# A nanobody against phosphoribosyl-AMP cyclohydrolase

The starting design was a 116-residue nanobody that sat against a largely helical face of its target, phosphoribosyl-AMP cyclohydrolase. All structures and binding outcomes here were computed, so they are plausible estimates rather than measurements.

Target sequence: MKRDYFITLEQKSNNSLLALPEVIEQLAFNEQGLIPVITQDANTQSVLMFAWMNKEALAQTIATQRMTYWSRSRQQLWIKGETSGSWQKLLAMSLDCDGDVILCEVEQQGAACHTGRKSCFYLHVDVDSQHVRITDSNEL

Starting binder sequence: EVQLVESGGGLVQPGRSLTLSCAASGFTEGFLVEGWYRQAPGKQRELVAAIVASIPIYADSVKGRFTISRDNAKNSIYLQMNSLRPEDTALYYCAARFSLNSDYYWGQGTQVTVSS

A model of the two together, with the target as the first chain:
């Protein structure tokens, strides 16, 4: 029910409609019941963070529009910004072509990274120089 | 004109059960979110349980005691409330919405009172 379903979609014409509950049932959650999530700032288009959702986290995110992730280390739901005030409001959601990644466009309050940076992707790799540069994410 | 009509509230003793019902009408497509919220006197309205694109979710305070279900033929959702506690006393609302950015439709509420 995983990749085979999404392969059938490759031949669908533009503007074809699929029922959301049916598509969610086909999502490729891994053996731990998790799917990766890329969270992107809707205003700047910057990727803010990468995290995981189980089915409950996905449903909570849709129901509340507050990005809710699954913490692998704590084995529990994690509502982004519940303690810090750095919440993320869900504005749009996309699925990748294999149905194994979710892209969420959000309105981000404050910093997405616990380090105070706008993005968790602050370790920038320069392959040619063989260095990694620390950034404030605004300097990409 | 979407209408949500709750029923099944009442006065019950602690440890007993109730089933709430919500009948929905006035629409042609399925809800994205539908479920139950509750509000105790002096408190904010809080989510109890919902079905989100066929996935049920529950507030931590009711997990293992309450079960939400849907009967598509009757356009109804149900909340089975077991092992009721005085803290479950509240006005229970049926609520639903069609899309991510739409407002919720709300029922008028049904009172649940758990007391000896």
């Amino acid at each position: 029910m995983k990749r085979d379903y999404f392969i059938t979609l490759e031949q669908k014409s533009n503007n074809s409609l699929l029922a959301l509950p049916e598509v969610i049932e086909q999502l490729a959650f891994n053996e731990q019941g998790l799917i990766p999530v890329i969270t992107q700032d809707a205003n700047t288009q910057s990727v803010l963070m990468f995290a995981w959702m189980n089915k409950e986290a996905l449903a909570q995110t849709i129901a509340t529009q507050r990005m809710t992730y699954w913490s692998r280390s704590r084995q529990q739901l994690w509502i982004k910004g519940e303690t810090s005030g750095s919440w993320q409001k869900l504005l749009a959601m996309s699925l990748d072509c294999d149905g194994d990644v979710i892209l969420c466009e959000v309105e981000q309050q404050g910093a997405a990274c616990h380090t105070g940076r706008k993005s968790c992707f602050y370790l920038h790799v320069d392959v040619d120089s063989q260095h990694v540069r620390i950034t404030d994410s605004n300097e990409l | 004109e979407v209408q949500l009509v709750e029923s099944g509230g009442g006065l019950v003793q602690p440890g007993r059960s109730l089933t709430l019902s919500c009948a929905a009408s006035g629409f042609t497509e399925g809800f994205l979110v539908e479920g139950w919220y509750r509000q105790a006197p002096g408190k904010q309205r809080e989510l109890v349980a919902a079905i989100v694109a066929s996935i049920p979710i529950y507030a931590d305070s009711v997990k293992g005691r309450f079960t939400i279900s849907r009967d598509n033929a009757k356009n109804s959702i149900y909340l089975q409330m077991n092992s009721l506690r005085p803290e479950d006393t509240a006005l229970y609302y049926c609520a639903a919405r069609f899309s991510l950015n739409s407002d919720y439709y709300w029922g008028q509420g049904t009172q649940v009172t758990v007391s000896s």

Residues are numbered sequentially along each chain, not by an antibody scheme. The binder's CDR1 lay on target Ile62 and Ala63, while CDR2 spanned two target helices, one carrying Leu20, Pro21 and Ile24, the other Lys55, Ala59 and Ile62. CDR3 reached target Gln65 and Leu90, and the binder's framework Lys63 formed a salt bridge with target Glu56.

## CDR2 and the tip of CDR3

Ser54Gly+Leu100Ile replaced a serine resting on target Pro21 and a leucine touching target Ile62, Gln65 and Leu90. Given this pair, the variant was expected to roughly equal the starting design in binding. Gly54 only grazed the proline, Ile100 kept just target Gln65, and binder Ile57 lost some packing. The missing contacts seemed to matter little, and the start remained the running best.

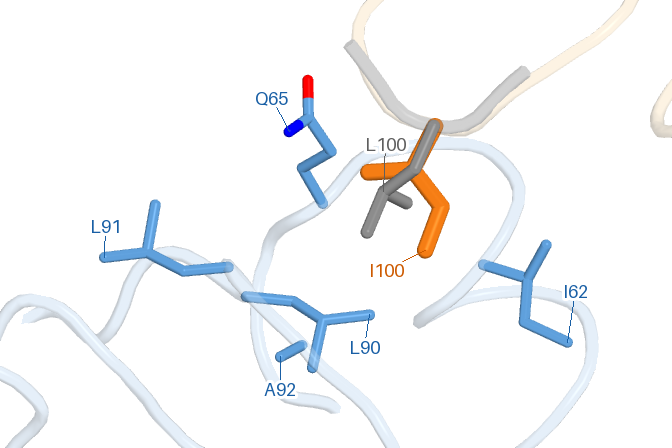
Leu100Ile near target Ile62, Gln65 and Leu90, with the old side chain gray, the new one orange and target residues blue. In every panel, a dashed line is a polar contact in that particular model; some don't hold up in repeat predictions, and the text doesn't count them.

Val52Asp+Ala53Phe changed a valine lying against target Ala59 and Ile62 and an alanine against target Leu20. With both present, predicted binding appeared greatly diminished. No reliable pose emerged. A charge on this nonpolar patch, crowding by the ring, or both could have been responsible.

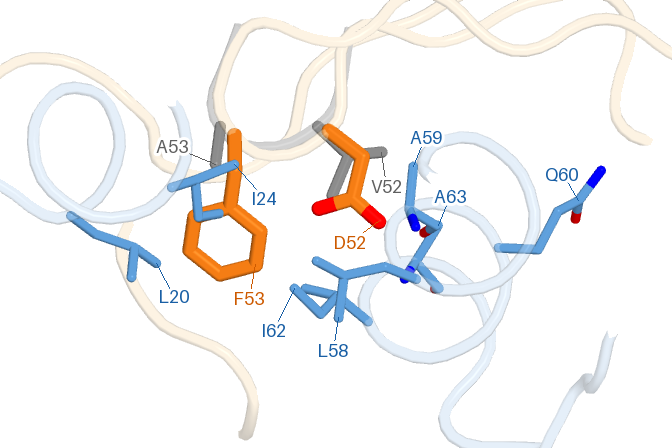
Val52Asp+Ala53Phe, overlaid on the earlier pose, near target Leu20, Ala59 and Ile62.

The binder was next altered by Ile57Asn+Leu100Phe. Its Ile57 had lain across target Glu56, Ala59 and Gln60, and its Leu100 on target Ile62, Gln65 and Leu90. Its modelled grip was greatly loosened, and its placement became uncertain. Asparagine may have covered the helix poorly, although the phenylalanine could also have contributed.

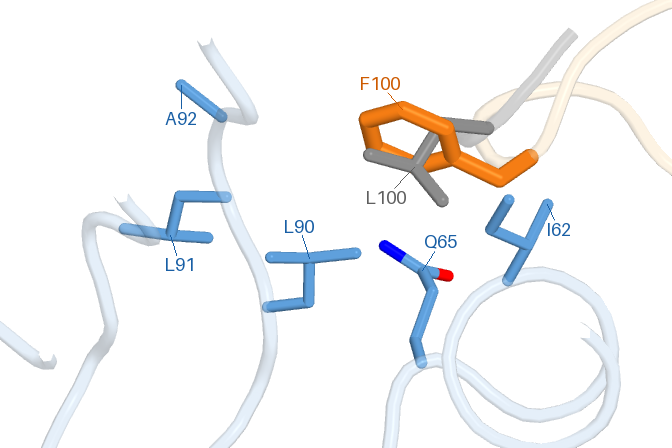
Leu100Phe beside target Ile62, Gln65 and Leu90.

Ile57Gln+Leu100His put polar side chains at the same two packing sites. This variant was expected to fall far short of the running best. It had no dependable pose to inspect, but the loss of nonpolar surface at binder position 57 was again a plausible cause.

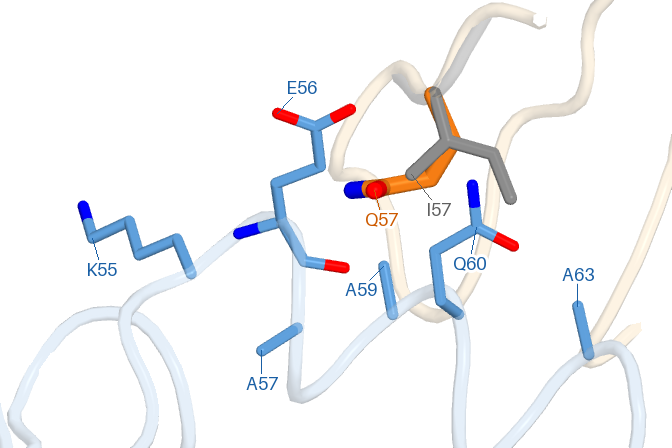
Ile57Gln, overlaid on the earlier pose, near target Glu56, Ala59 and Gln60.

Ala53Arg+Asn101Gln replaced the alanine on target Leu20 and an asparagine hydrogen-bonded to target Gln65. In their presence, computed binding appeared sharply reduced. The complex could not be placed with confidence, perhaps because a long, charged arginine did not suit the alanine's nonpolar site.

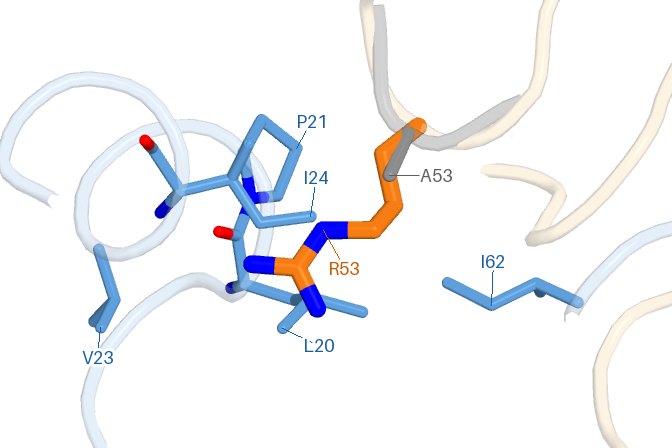
Ala53Arg, overlaid on the earlier pose, near target Leu20, Pro21 and Ile24.

Ile55Leu+Leu100Asp altered an isoleucine touching target Ile24, Lys55 and Ala59, along with the CDR3 leucine on target Ile62, Gln65 and Leu90. The predicted grip stayed about as it was, and the pair was not kept. Leu55 added target Leu58, and binder Ser54 gained a hydrogen bond to the backbone of target Pro21. Asp100 made no lasting contact, and binder Val33 and Ile57 lost packing, so gains and losses may have cancelled.

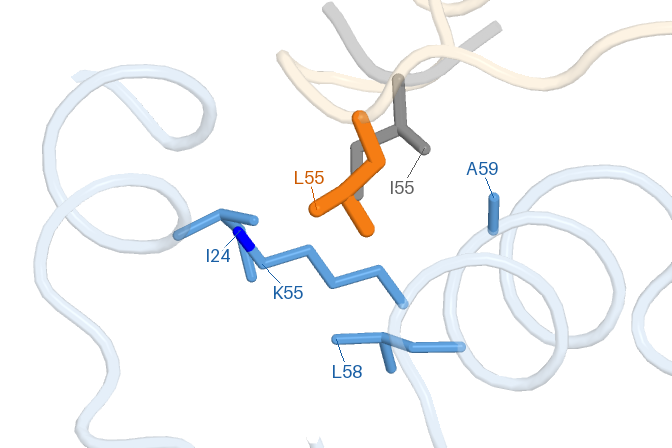
Ile55Leu among target Ile24, Lys55, Leu58 and Ala59.

Ser54Trp+Asn101Leu replaced the serine on target Pro21 and the asparagine bonded to target Gln65. Given these replacements, the variant was expected to surpass the running best, and it took that place. Trp54 covered target Pro21 and Glu22, and Leu101 reached target Leu91 on a strand. Binder Arg97 gained packing on target Gln65, while binder Ile55 left target Ile24. More buried nonpolar surface probably helped, though neither replacement was tested alone.

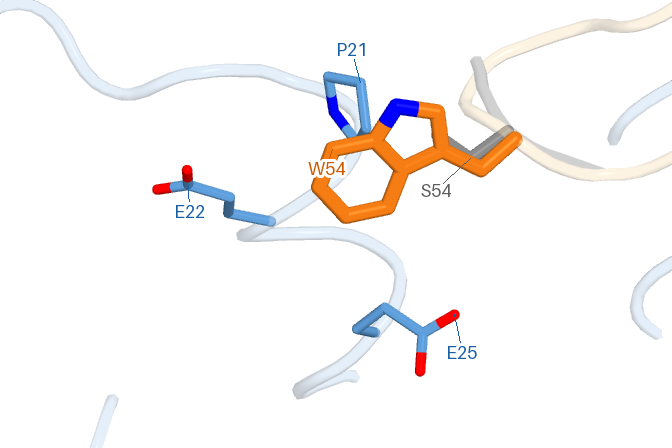
Ser54Trp beside target Pro21, Glu22 and Glu25.

Ile55Val+Leu101Asn shortened the isoleucine on target Lys55 and Ala59 and reverted the leucine on target Leu91. With this pair, predicted binding appeared diminished. Val55 touched only target Ala59, while Asn101 hydrogen-bonded to target Gln65 and the backbone of target Leu91. Such bonds compete with water and may not have repaid the lost packing.

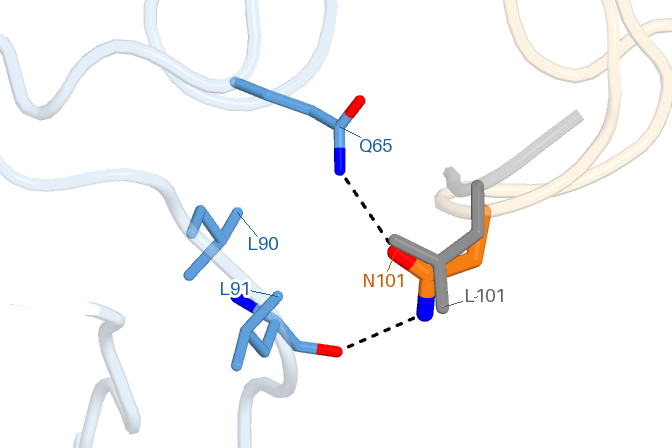
Leu101Asn beside target Gln65, Leu90 and Leu91.

The binder was then altered by Val52Gly+Leu100Ile. Its valine had touched target Ala59, Ile62 and Ala63, and its leucine target Gln65, Leu90 and Leu91, with a backbone hydrogen bond to that glutamine. The computed grip was much weakened, and no convincing pose remained. Because Leu100Ile had been tolerated in an earlier background, removal of the valine side chain was the likelier cause.

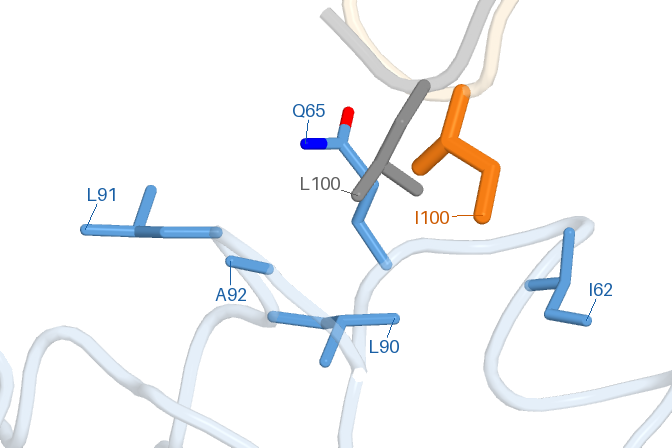
Leu100Ile, overlaid on the earlier pose, near target Gln65, Leu90 and Leu91.

Val52Tyr+Ala53Ser+Leu100Ile changed those same two residues plus the alanine, which now rested on target Pro21. The variant was expected to bind far less well than the running best. Its position on the target was unresolved. Tyrosine may have been too large for the valine's site, though its effect could not be separated from the others.

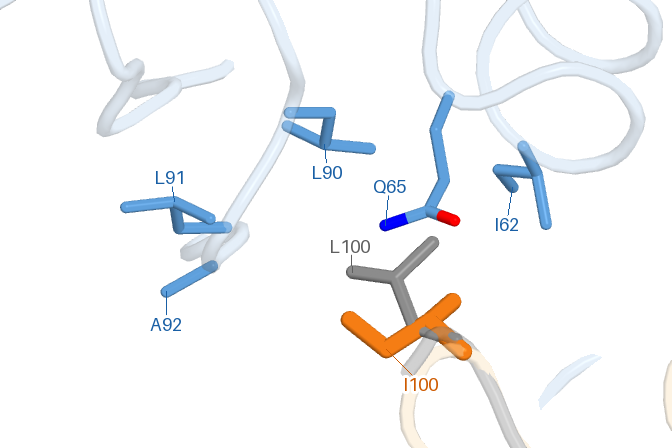
Leu100Ile, overlaid on the earlier pose, with target Ile62, Gln65 and Leu91.

## CDR1 and the neighbouring loops

Leu32Ile+Ser99Gly replaced a CDR1 leucine on target Ile62 and a CDR3 serine with no consistent target contact. In their presence, modelled binding appeared enhanced, and this became the running best. Ile32 shifted to target Leu20 and Pro21, while binder Leu100 gained target Ile62 and binder Leu101 gained target Gln65. Binder Arg97 lost its contacts with that glutamine, and binder Val52 left target Ala63. Gly99 had no steady partner either, but its flexibility may have let CDR3 settle.

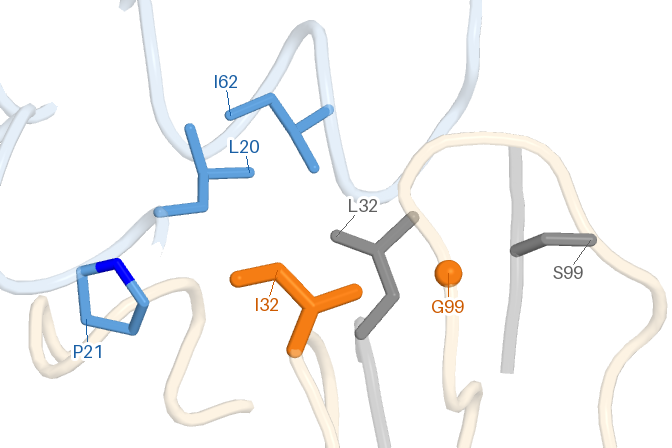
Leu32Ile+Ser99Gly with target Leu20, Pro21 and Ile62.

Val52Ile+Arg97Trp altered the valine on target Ala59 and Ile62 and an arginine hydrogen-bonded to the backbone of target Ile62 and Ala63. The predicted grip was thereby greatly loosened. Without a trustworthy pose the cause stayed open: one extra carbon may have crowded the valine's site, or the tryptophan may have fitted poorly.

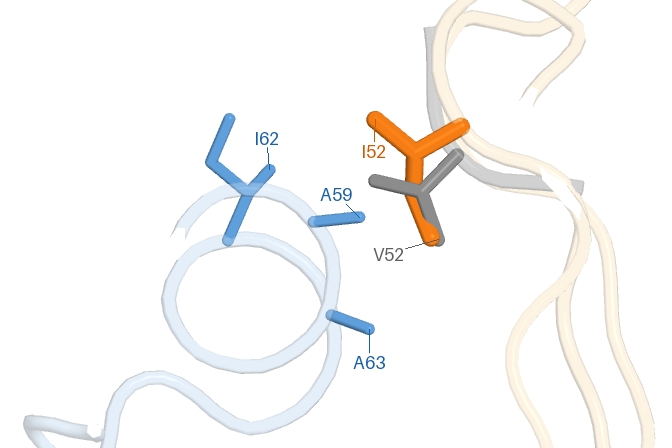
Val52Ile beside target Ala59, Ile62 and Ala63.

Ile32Leu+Trp54Ser+Ile55Thr combined two reversions with a new threonine. Ile32 had touched target Leu20 and Pro21, Trp54 target Pro21 and Glu22, and Ile55 target Lys55 and Ala59. Given all three, the variant was expected to outdo the running best, and it was carried forward. Leu32 kept both partners and added target Ile62, Ser54 hydrogen-bonded to target Glu25 through backbone and side chain, and Thr55 retained the isoleucine's partners. Binder Leu100 also reached target Met93, while binder Val33 left target Ala63. The new bonds and wider leucine packing plausibly outweighed the loss of the ring.

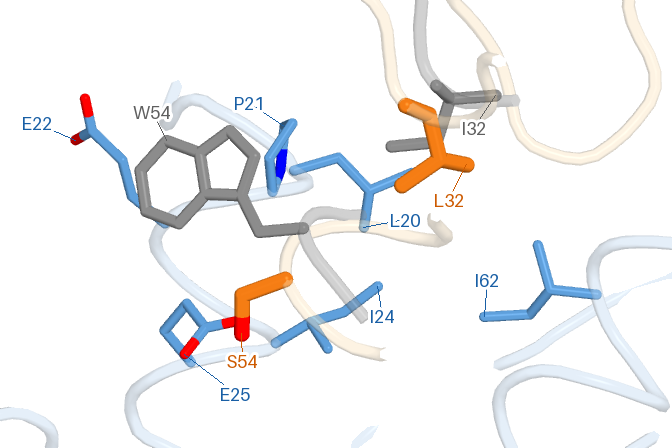
Ile32Leu+Trp54Ser near target Leu20, Pro21, Glu25 and Ile62.

## Between the two target helices

Ala53Glu+Tyr104Met replaced the alanine, now against target Pro21 and Ile24, and a tyrosine hydrogen-bonded to the backbone of target Ala63. With these present, computed binding appeared diminished. Glu53 kept only the proline, Met104 found no stable partner, and binder Ser54 lost both bonds to target Glu25. Binder Asp60 also came near target Glu82. Lost hydrogen bonds and repulsion between like charges could both have contributed.

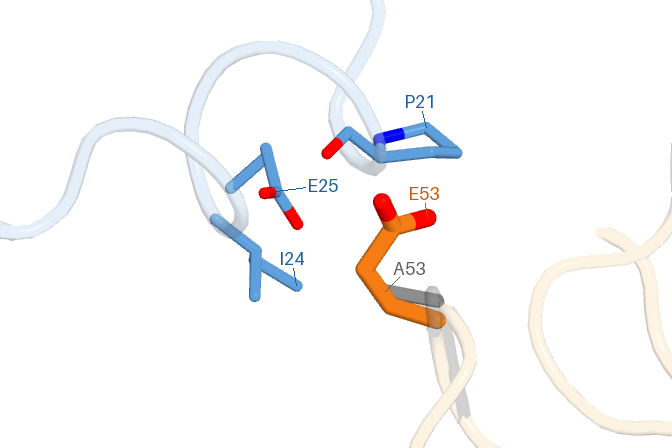
Ala53Glu beside target Pro21, Ile24 and Glu25.

Thr55Trp+Arg97Phe altered the threonine on target Lys55 and Ala59 and the arginine bonded to the backbone of target Ile62. The modelled grip was essentially unchanged, so the running best stood. Trp55 reached target Ile24, Phe29, Lys55 and Leu58, whereas Phe97 merely brushed target Ala63 and Gln65. Binder Tyr37 took over from Tyr104 in bonding to the backbone of target Ala63, and binder Leu47 met target Ala63 and Thr64. New packing may have offset the arginine's loss.

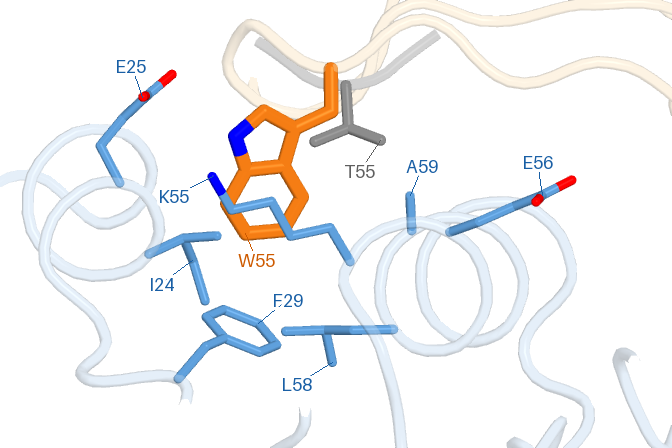
Thr55Trp among target Ile24, Phe29, Lys55 and Leu58.

Ala53Trp+Thr55Gln+Ile57Val changed the alanine on target Pro21 and Ile24, the threonine on target Lys55 and Ala59, and the isoleucine on target Ala59 and Gln60. The variant was expected to fall short of the running best. Trp53 contacted target Ile24, Leu58 and Ile62, Gln55 added target Glu56, and Val57 kept both partners. However, binder Leu32 left target Pro21 and binder Ser54 lost its bonds to target Glu25, suggesting that the added bulk displaced neighbouring residues.

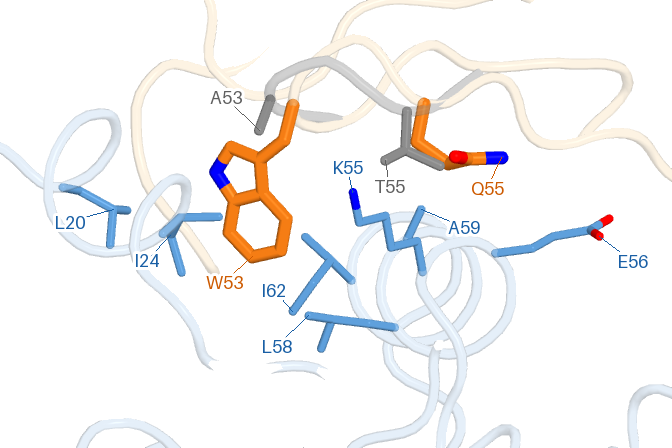
Ala53Trp+Thr55Gln near target Ile24, Lys55, Leu58 and Ile62.

## The whole interface

The best design overall was the one produced by Ile32Leu+Trp54Ser+Ile55Thr. It differed from the start by Ile55Thr+Ser99Gly+Asn101Leu, had a confidently modelled interface, and was predicted to bind far better.

Final binder sequence: EVQLVESGGGLVQPGRSLTLSCAASGFTEGFLVEGWYRQAPGKQRELVAAIVASTPIYADSVKGRFTISRDNAKNSIYLQMNSLRPEDTALYYCAARFGLLSDYYWGQGTQVTVSS

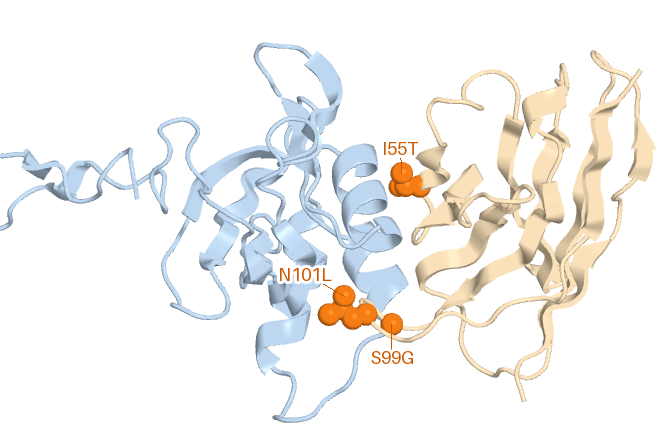
The final complex, with the target pale blue, the binder pale orange and side chains that differ from the start as orange spheres.

The predictions favored close nonpolar cover of the two target helices by binder Leu32, Val52, Ala53 and Ile57. Every variant that changed Val52, Ala53 or Ile57 fared worse, though always alongside other replacements. This argued against charge or bulk at binder positions 52 and 53, glycine at 52, and polar side chains at 57.

Around that core, the predictions favored binder Ser54 bonding to target Glu25, a flexible Gly99, and Leu101 on target Leu91. The best design also kept the salt bridge from binder Lys63 to target Glu56, and hydrogen bonds from binder Arg97 and Tyr104 to the target backbone at Ile62 and Ala63. Binder positions 55 and 100 accepted varied side chains in some combinations, with threonine and leucine, respectively, in the design predicted to bind best.